The target is protein RnfH from Neisseria gonorrhoeae: MLEIEIVYGLPDRQVLKTMQLAEGTTVRTAALQSGLDGIFENLNLHSAPLGIFGKAVKDDTPLRDGDRIEVYRPLLIDPKEARRKRVQNQEE

The starting antibody Fv, numbered sequentially along each chain (H: heavy, L: light, target residues unprefixed): VH: QVQLVQSGAEVKKPGASVKVSCKASGYRFTDSVMHWVRQAPGQGLEWMGRINPYDDTPKYAPRLQDRVTMTRDTSTSTVYMELSSLRSEDTAVYYCARQGFAIGYGGRPGFYWGQGTTVTVSS VL: DVVMTQSPLSLPVTLGQPASISCKSSQSLGEDRNNYLLNWFQQRPGQSPRRLIYKASNRDSGVPDRFSGSGSGTDFTLKISRVEAEDVGVYYCMQNGIRQSTFGQGTRLEIK

The two are predicted to dock like this:
């Protein structure tokens, strides 16, 4: 079993959750099982960009025990503005 | 501005318990985890555990897990740390500390500390 | 448990000279994906601690640029390029995993 954390946030709210997952679980599968879309009405967990410890990752990236998954907000602005506000790798 | 205000100093006898409070302001209380860290006189920092106020889920240092309990009250934006079966080596300054997460545009980043609470355990 | 070991434990430094503090972990923190788990804190005499560095090498807001962090895997270093009088205090590394955090023993920096 893997123990991981997953986090998603808006400017005024964020949620950090712990999950227990089977070995071999991918980052997208974990996001889809997180229940975050039940908490955040406009969050699409099928398409939201994902990262691990501030580094963007592909959907099929296998998780490692102790990972923290970050769910990023999708790009909602024109490409030039989006480039300046690309999914932030910033995390505490 | 993030601010953490802790309860006042305590003097206890061995075998008693102590419960220290930490009231948070300047951010949405449930957005961030709260650590508890203690420092015995002249010694280094010792991590005791943390709590996620969102779901009241604590994680404890293995050396203390049998004696420490962390809880929170969302209505008062307050976390609590209770340490039971006190011994003289539990004499320390106890700190709460808030760890922020800055995911995309959300949250308030930074690592902020309370002023500390002195707990003295003596017979 | 992840044990964090600092050296030296006592560091007398001449004012204006560089200082370097080592922190070693008992388990790897530095797979590229995990190295943000390492923090450095400063505790000045009589004060609460203050974070200097997060994710091994990122300065926190308001921290002077004479402080820098580096390292990966099990070996991490905090450097002060030119020690000033206000830098007196104890410096701690901390690993910040999802299950637990642990501090190093601390390094007491003094001006000689």

Every structure and binding outcome here is computed rather than measured.

## Candidate 1

The H:Y105P/H:G107A variant is predicted to bind about as well as the starting design, which remains the template, our best design so far. In CDR-H3, proline trades tyrosine's packing against Arg73 and Lys85 for Tyr72, while alanine makes backbone hydrogen bonds with Gln90 and Glu91. Losses and gains may cancel.

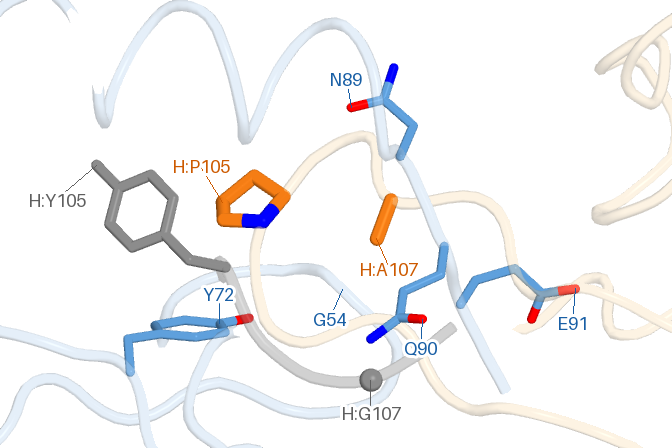
H:Y105P/H:G107A near Tyr72, Gln90 and Glu91, with the old binder overlaid on the new pose (old side chains gray, new orange, target blue). These views use one predicted model apiece and draw its polar contacts as dashes; some don't hold up in repeat predictions, and the text doesn't count them.

## Candidate 2

With H:K59I, in CDR-H2, modelled binding is weaker than the template's. Lysine forms salt bridges with Glu3 and Glu5, whereas isoleucine finds no lasting partner. This acidic strand appears to reward a positive charge.

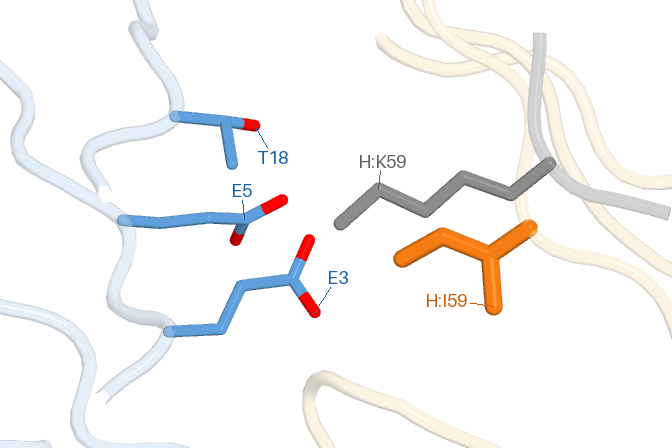
H:K59I beside Glu3, Glu5 and Thr18.

## Candidate 3

Introducing L:K55D/L:R99H slightly improves predicted affinity, making this the template. In CDR-L3, histidine replaces arginine's salt bridges to Glu3 and Asp65 with hydrogen bonds. In CDR-L2, lysine grazes the target's tail and aspartate makes no steady contact. The pose also shifts, so neither swap can be credited alone.

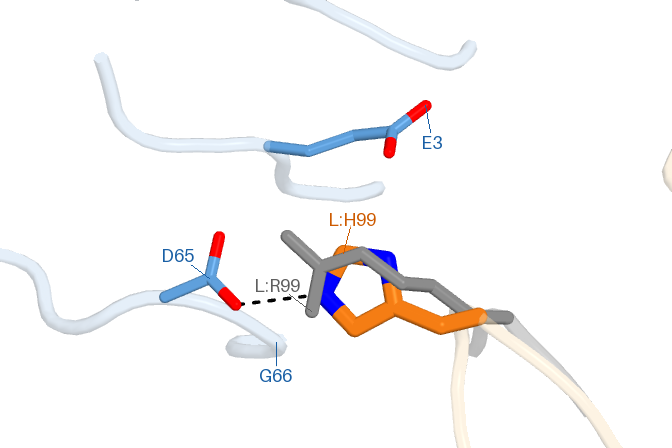
L:R99H beside Glu3, Asp65 and Gly66.

## Candidate 4

With H:Y105P alone, computed binding goes down. Packing moves from Arg73 to Tyr72, and nearby H:Ile103 exchanges Val7 for Leu10, suggesting that proline reshapes the loop. H:G107A may have compensated in candidate 1, although the light chain also differs.

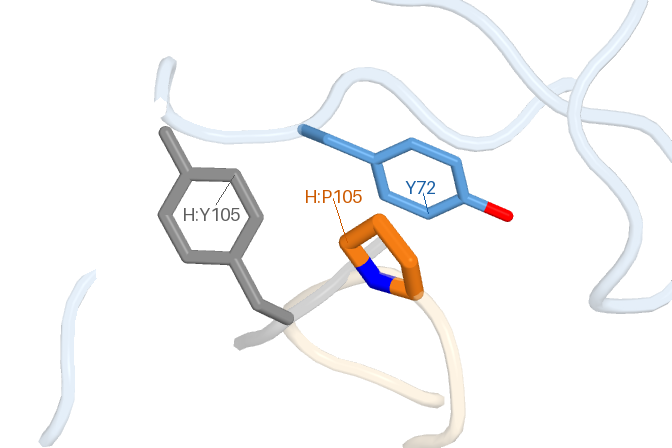
H:Y105P near Tyr72, with the old binder overlaid on the new pose.

## Candidate 5

The H:S32A variant is expected to bind better and becomes the template. This CDR-H1 serine only brushes Gln14, and alanine has no stable target contact. The contacts do not explain the gain.

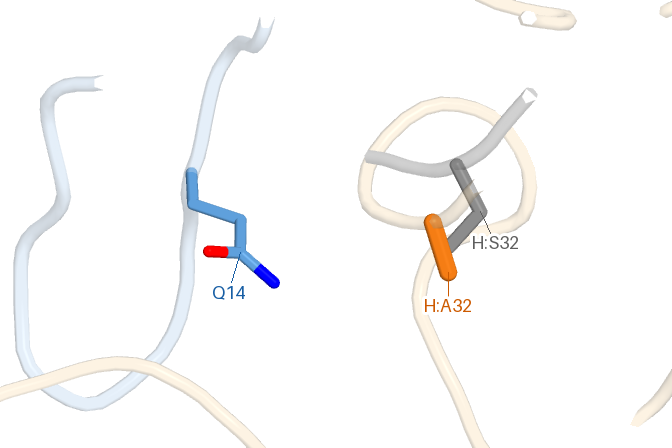
H:S32A near Gln14.

## Candidate 6

H:T57Y is modelled as binding slightly more strongly than the template and is kept. Threonine in CDR-H2 scarcely reaches Thr18. Tyrosine lies against Thr18 and Glu3 and hydrogen-bonds to Glu3 and Gln20, so its longer reach plausibly helps.

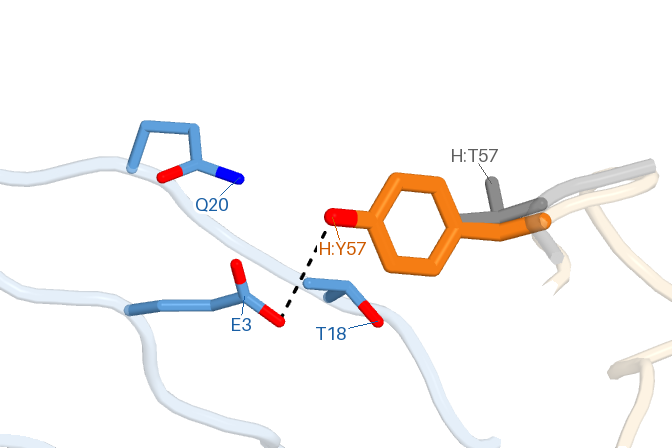
H:T57Y with Glu3, Thr18 and Gln20.

## Candidate 7

H:R50H roughly conserves predicted affinity, and the template stands. This CDR-H2 arginine pairs with Glu5 but also sits near the positive Arg68. Histidine engages neither, and the pose shifts. Removing an attraction together with a repulsion may cost little.

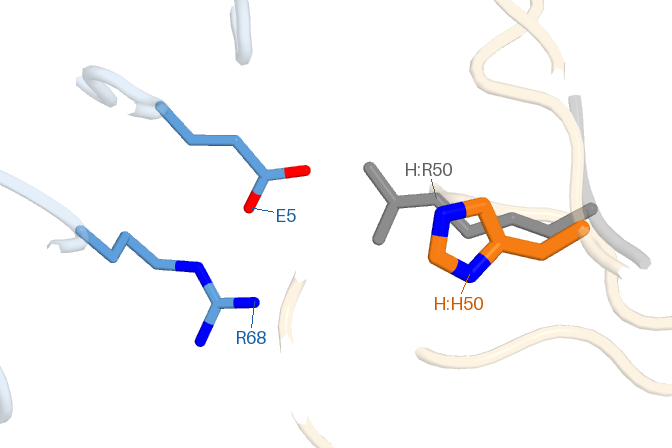
H:R50H near Glu5 and Arg68.

## Candidate 8

With H:P58T/H:F101V, computed binding stays about level, and neither swap is adopted. Position H:58 has no steady target contact either way. In CDR-H3, valine gives up phenylalanine's contact with Leu16 but retains Arg68 packing and the backbone hydrogen bond to Gln14. The ring seems dispensable here.

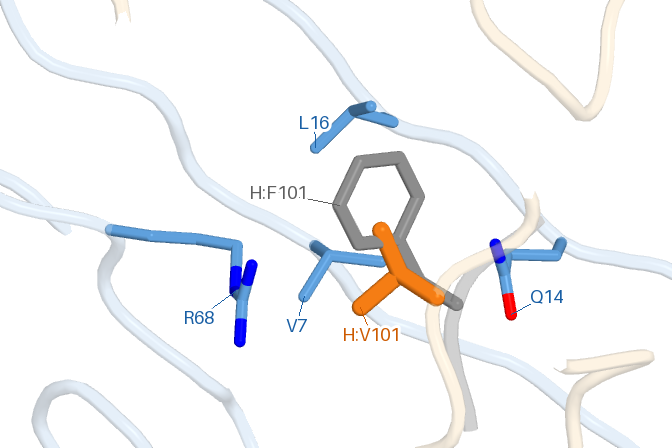
H:F101V near Gln14, Leu16 and Arg68, with the old binder overlaid on the new pose.

## Candidate 9

The H:D55L/H:G107L variant is predicted to bind far worse. In CDR-H2, aspartate's hydrogen bond to the Thr18 backbone gives way to leucine packing against Lys17 and Thr18. In CDR-H3, leucine presses on Gln14, which glycine only skims. The lost bond, the added bulk or both could be responsible.

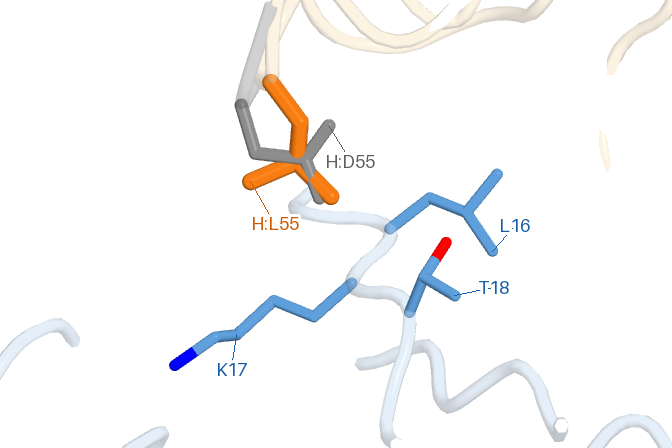
H:D55L beside Leu16, Lys17 and Thr18.

## Candidate 10

L:I98K is modelled as binding about as strongly as the template, which is retained. Isoleucine in CDR-L3 covers Glu3, Ile4, Glu5 and Gly66, while lysine keeps only Gly66. New contacts elsewhere, including a salt bridge from H:Asp31 to Arg13, may offset the lost packing.

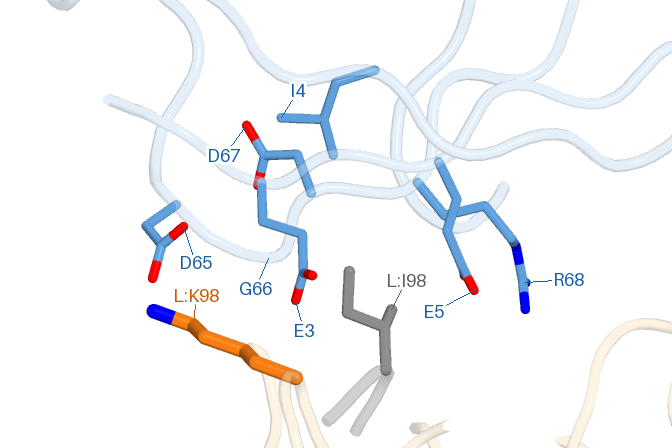
L:I98K near Glu3, Ile4, Glu5 and Gly66.

## Candidate 11

Introducing H:F101P/H:R108K compromises predicted affinity. Proline leaves Gln14, Leu16 and Arg68 for Gln88 and Asn89 as the pose shifts, and lysine loses arginine's salt bridge to Glu92. Unlike valine, proline lacks a backbone NH, which might explain the lost Gln14 bond, but either swap could contribute to the decline.

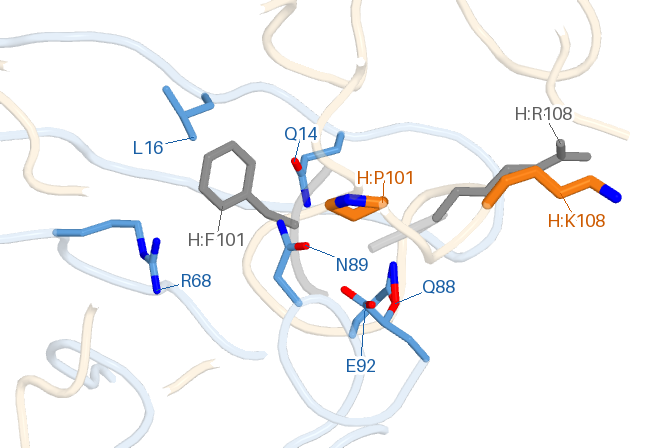
H:F101P/H:R108K with Gln14, Leu16, Arg68, Gln88, Asn89 and Glu92.

## Candidate 12

With H:R50S/L:N35W, computed binding falls. Serine forfeits the Glu5 salt bridge. In CDR-L1, asparagine touches only Phe53, while tryptophan adds Ile52, Lys55, Val57 and hydrogen bonds to the target backbone, and the pose moves. Histidine at H:50 loses the same bridge harmlessly, so that loss alone seems insufficient. Notice that more contacts at one position need not make a better design.

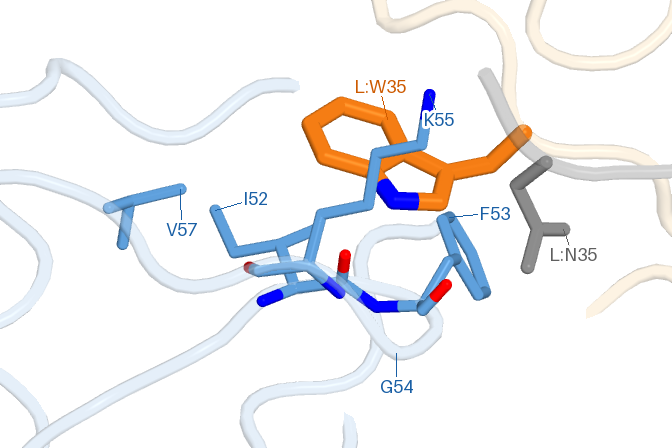
L:N35W among Ile52, Phe53, Lys55 and Val57.

## Candidate 13

The H:R28I/L:I98M variant is expected to bind better and becomes the template. Isoleucine removes a CDR-H1 positive charge next to Arg13, and H:Asp31 gains a salt bridge to that arginine. Methionine covers the same residues as its predecessor. Relief of repulsion is plausible, though the swaps are not separated.

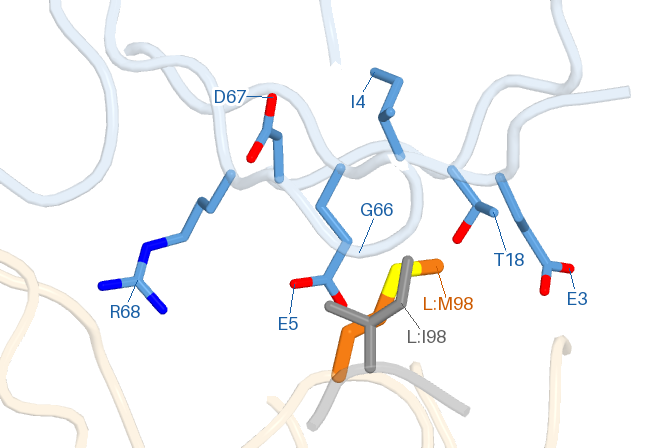
L:I98M near Glu3, Ile4, Glu5 and Gly66.

## Candidate 14

H:Y54F/L:D32Y is modelled as binding less strongly than the template. In CDR-H2, phenylalanine preserves packing against Val15 and Lys17. In CDR-L1, tyrosine rests on Arg64 but cannot replace aspartate's salt bridge to it, which suggests a cost to removing that charge.

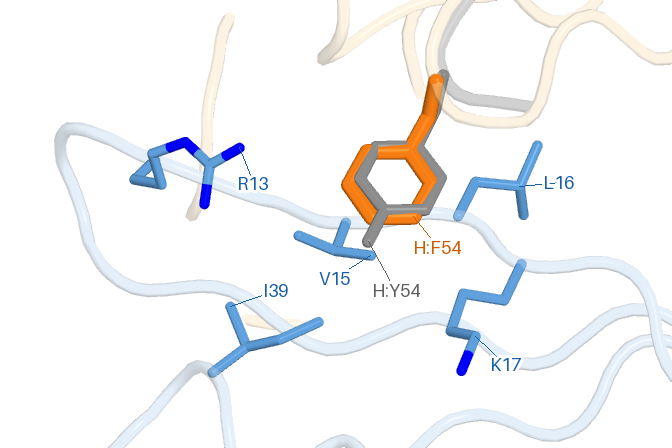
H:Y54F near Arg13, Val15, Lys17 and Ile39.

## Candidate 15

Introducing H:Y54F/H:P58T slightly improves predicted affinity, and both swaps enter the template. Phenylalanine keeps Val15 and Lys17 and adds Ile39, a nonpolar neighbour suited to a ring without a hydroxyl. Position H:58 still lacks a steady partner. This also points toward L:D32Y as the liability in candidate 14.

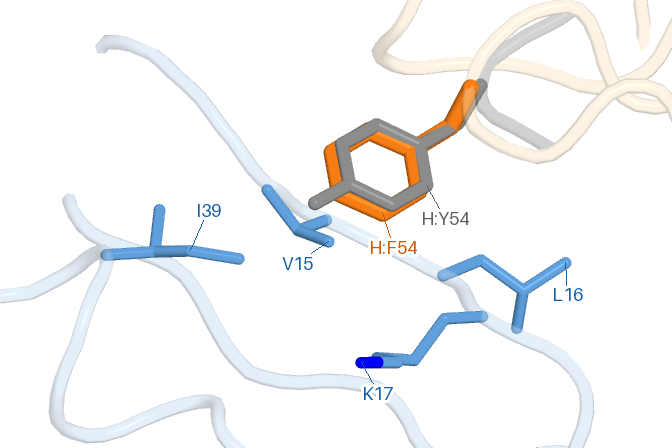
H:Y54F with Val15, Leu16, Lys17 and Ile39.

## Candidate 16

With H:D31N/L:M98I, computed binding drops sharply. Asparagine keeps aspartate's packing and its hydrogen bond to the Gln14 backbone, but loses the Arg13 salt bridge. Isoleucine touches the same residues as methionine, while H:Asp55 loses its bonds to Thr18. The missing charge is a likely contributor, though the reversion may matter too.

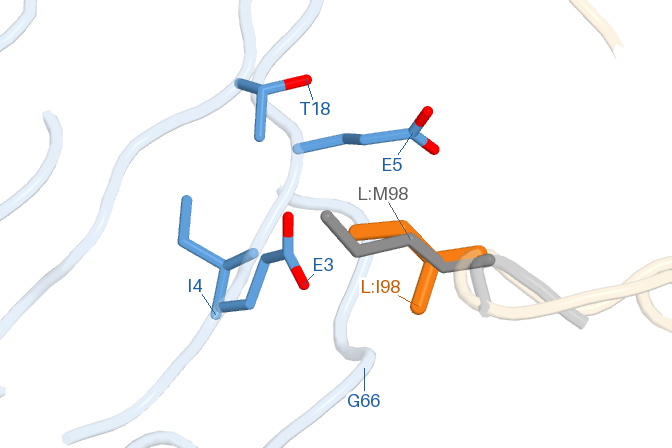
L:M98I near Glu3, Ile4, Glu5 and Gly66.

## Candidate 17

The H:F54Y variant is predicted to bind worse. Restoring the hydroxyl removes the Ile39 contact, and H:Asp31 loses its bridge to Arg13. Because H:Thr58 stays in place, this reversal isolates a preference for phenylalanine in this template.

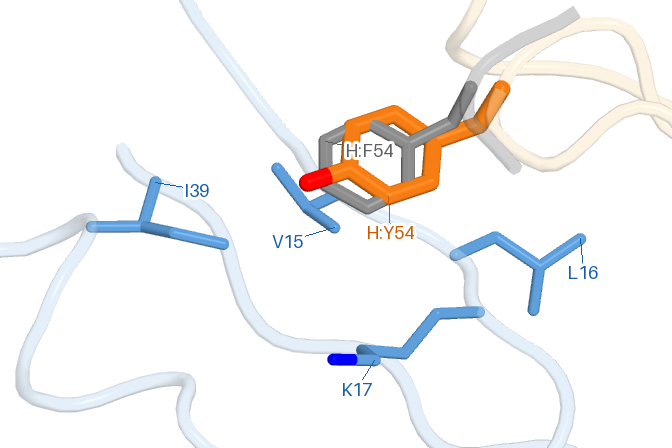
H:F54Y with Val15, Lys17 and Ile39.

## Candidate 18

L:N35M is modelled as binding about as strongly as the template and is not adopted. Methionine loses asparagine's contact with Phe53, while H:Tyr105 picks up Leu76 and Ile77. The lost contact may be minor or compensated.

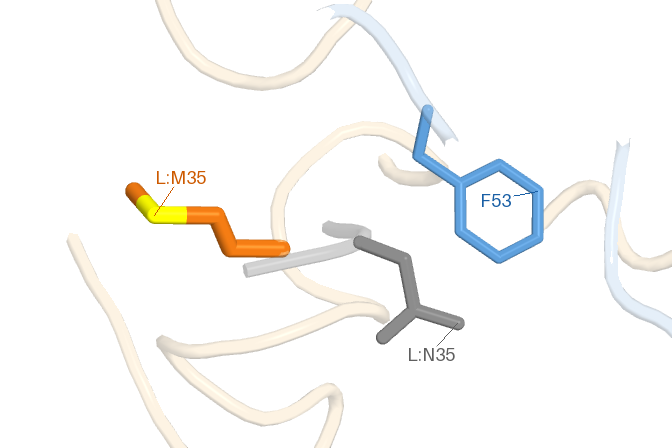
L:N35M near Phe53.

## Candidate 19

H:I103G lowers predicted affinity. This CDR-H3 isoleucine nestles against Val7, Tyr8, Gln14 and Tyr72. Glycine offers backbone hydrogen bonds to Gly9 and Gln14, which apparently cannot make up for the missing hydrophobic side chain.

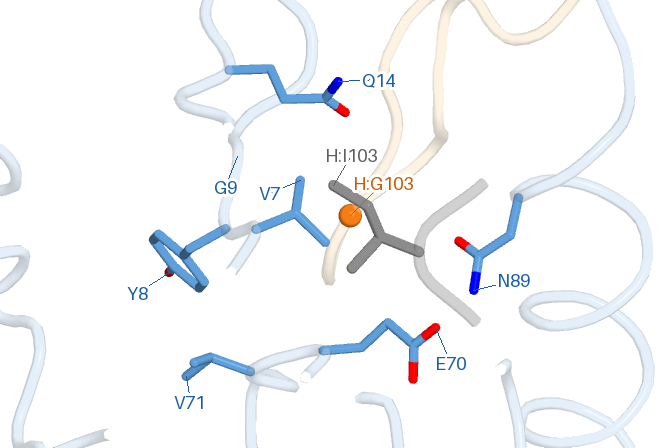
H:I103G near Val7, Tyr8, Gly9 and Gln14.

## What RnfH wants from a binder

The best design is candidate 15, predicted to bind far better than the start. It carries H:R28I/H:S32A/H:Y54F/H:T57Y/H:P58T and L:K55D/L:I98M/L:R99H.

Its sequence: VH: QVQLVQSGAEVKKPGASVKVSCKASGYIFTDAVMHWVRQAPGQGLEWMGRINPFDDYTKYAPRLQDRVTMTRDTSTSTVYMELSSLRSEDTAVYYCARQGFAIGYGGRPGFYWGQGTTVTVSS VL: DVVMTQSPLSLPVTLGQPASISCKSSQSLGEDRNNYLLNWFQQRPGQSPRRLIYDASNRDSGVPDRFSGSGSGTDFTLKISRVEAEDVGVYYCMQNGMHQSTFGQGTRLEIK

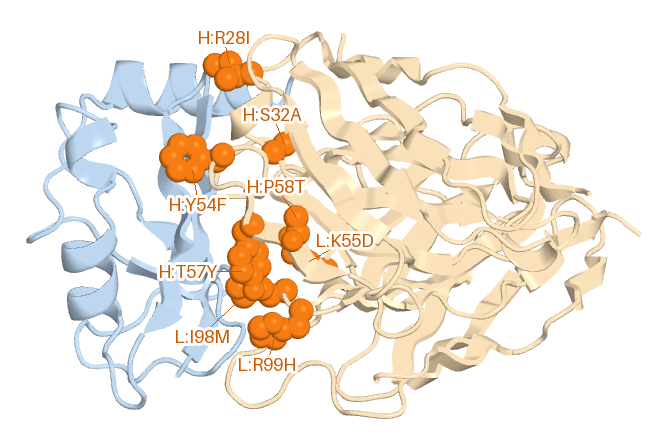
The final complex, with the target pale blue, the binder pale orange and side chains that differ from the start as orange spheres.

Single swaps give the firmest lessons. The predictions favor phenylalanine at H:54 against Val15 and Ile39, tyrosine at H:57 reaching Glu3 and Thr18, a positive charge at H:59 facing Glu3, and hydrophobic bulk at H:103 over Val7 and Tyr8. They also prefer alanine to serine at H:32, for no evident contact reason.

More tentatively, paired swaps favor acids at H:31 and L:32 opposite Arg13 and Arg64, a neutral residue at H:28, and a hydrogen-bond acceptor at H:55 for Thr18. Methionine at L:98 and histidine at L:99 appear to suit the patch around Glu3 and Asp65.

The predictions argue against proline at H:101 or, on its own, at H:105, and against leucines together at H:55 and H:107. Overall, they favor matching the target's exposed charges while preserving nonpolar packing and backbone hydrogen bonds along its strands.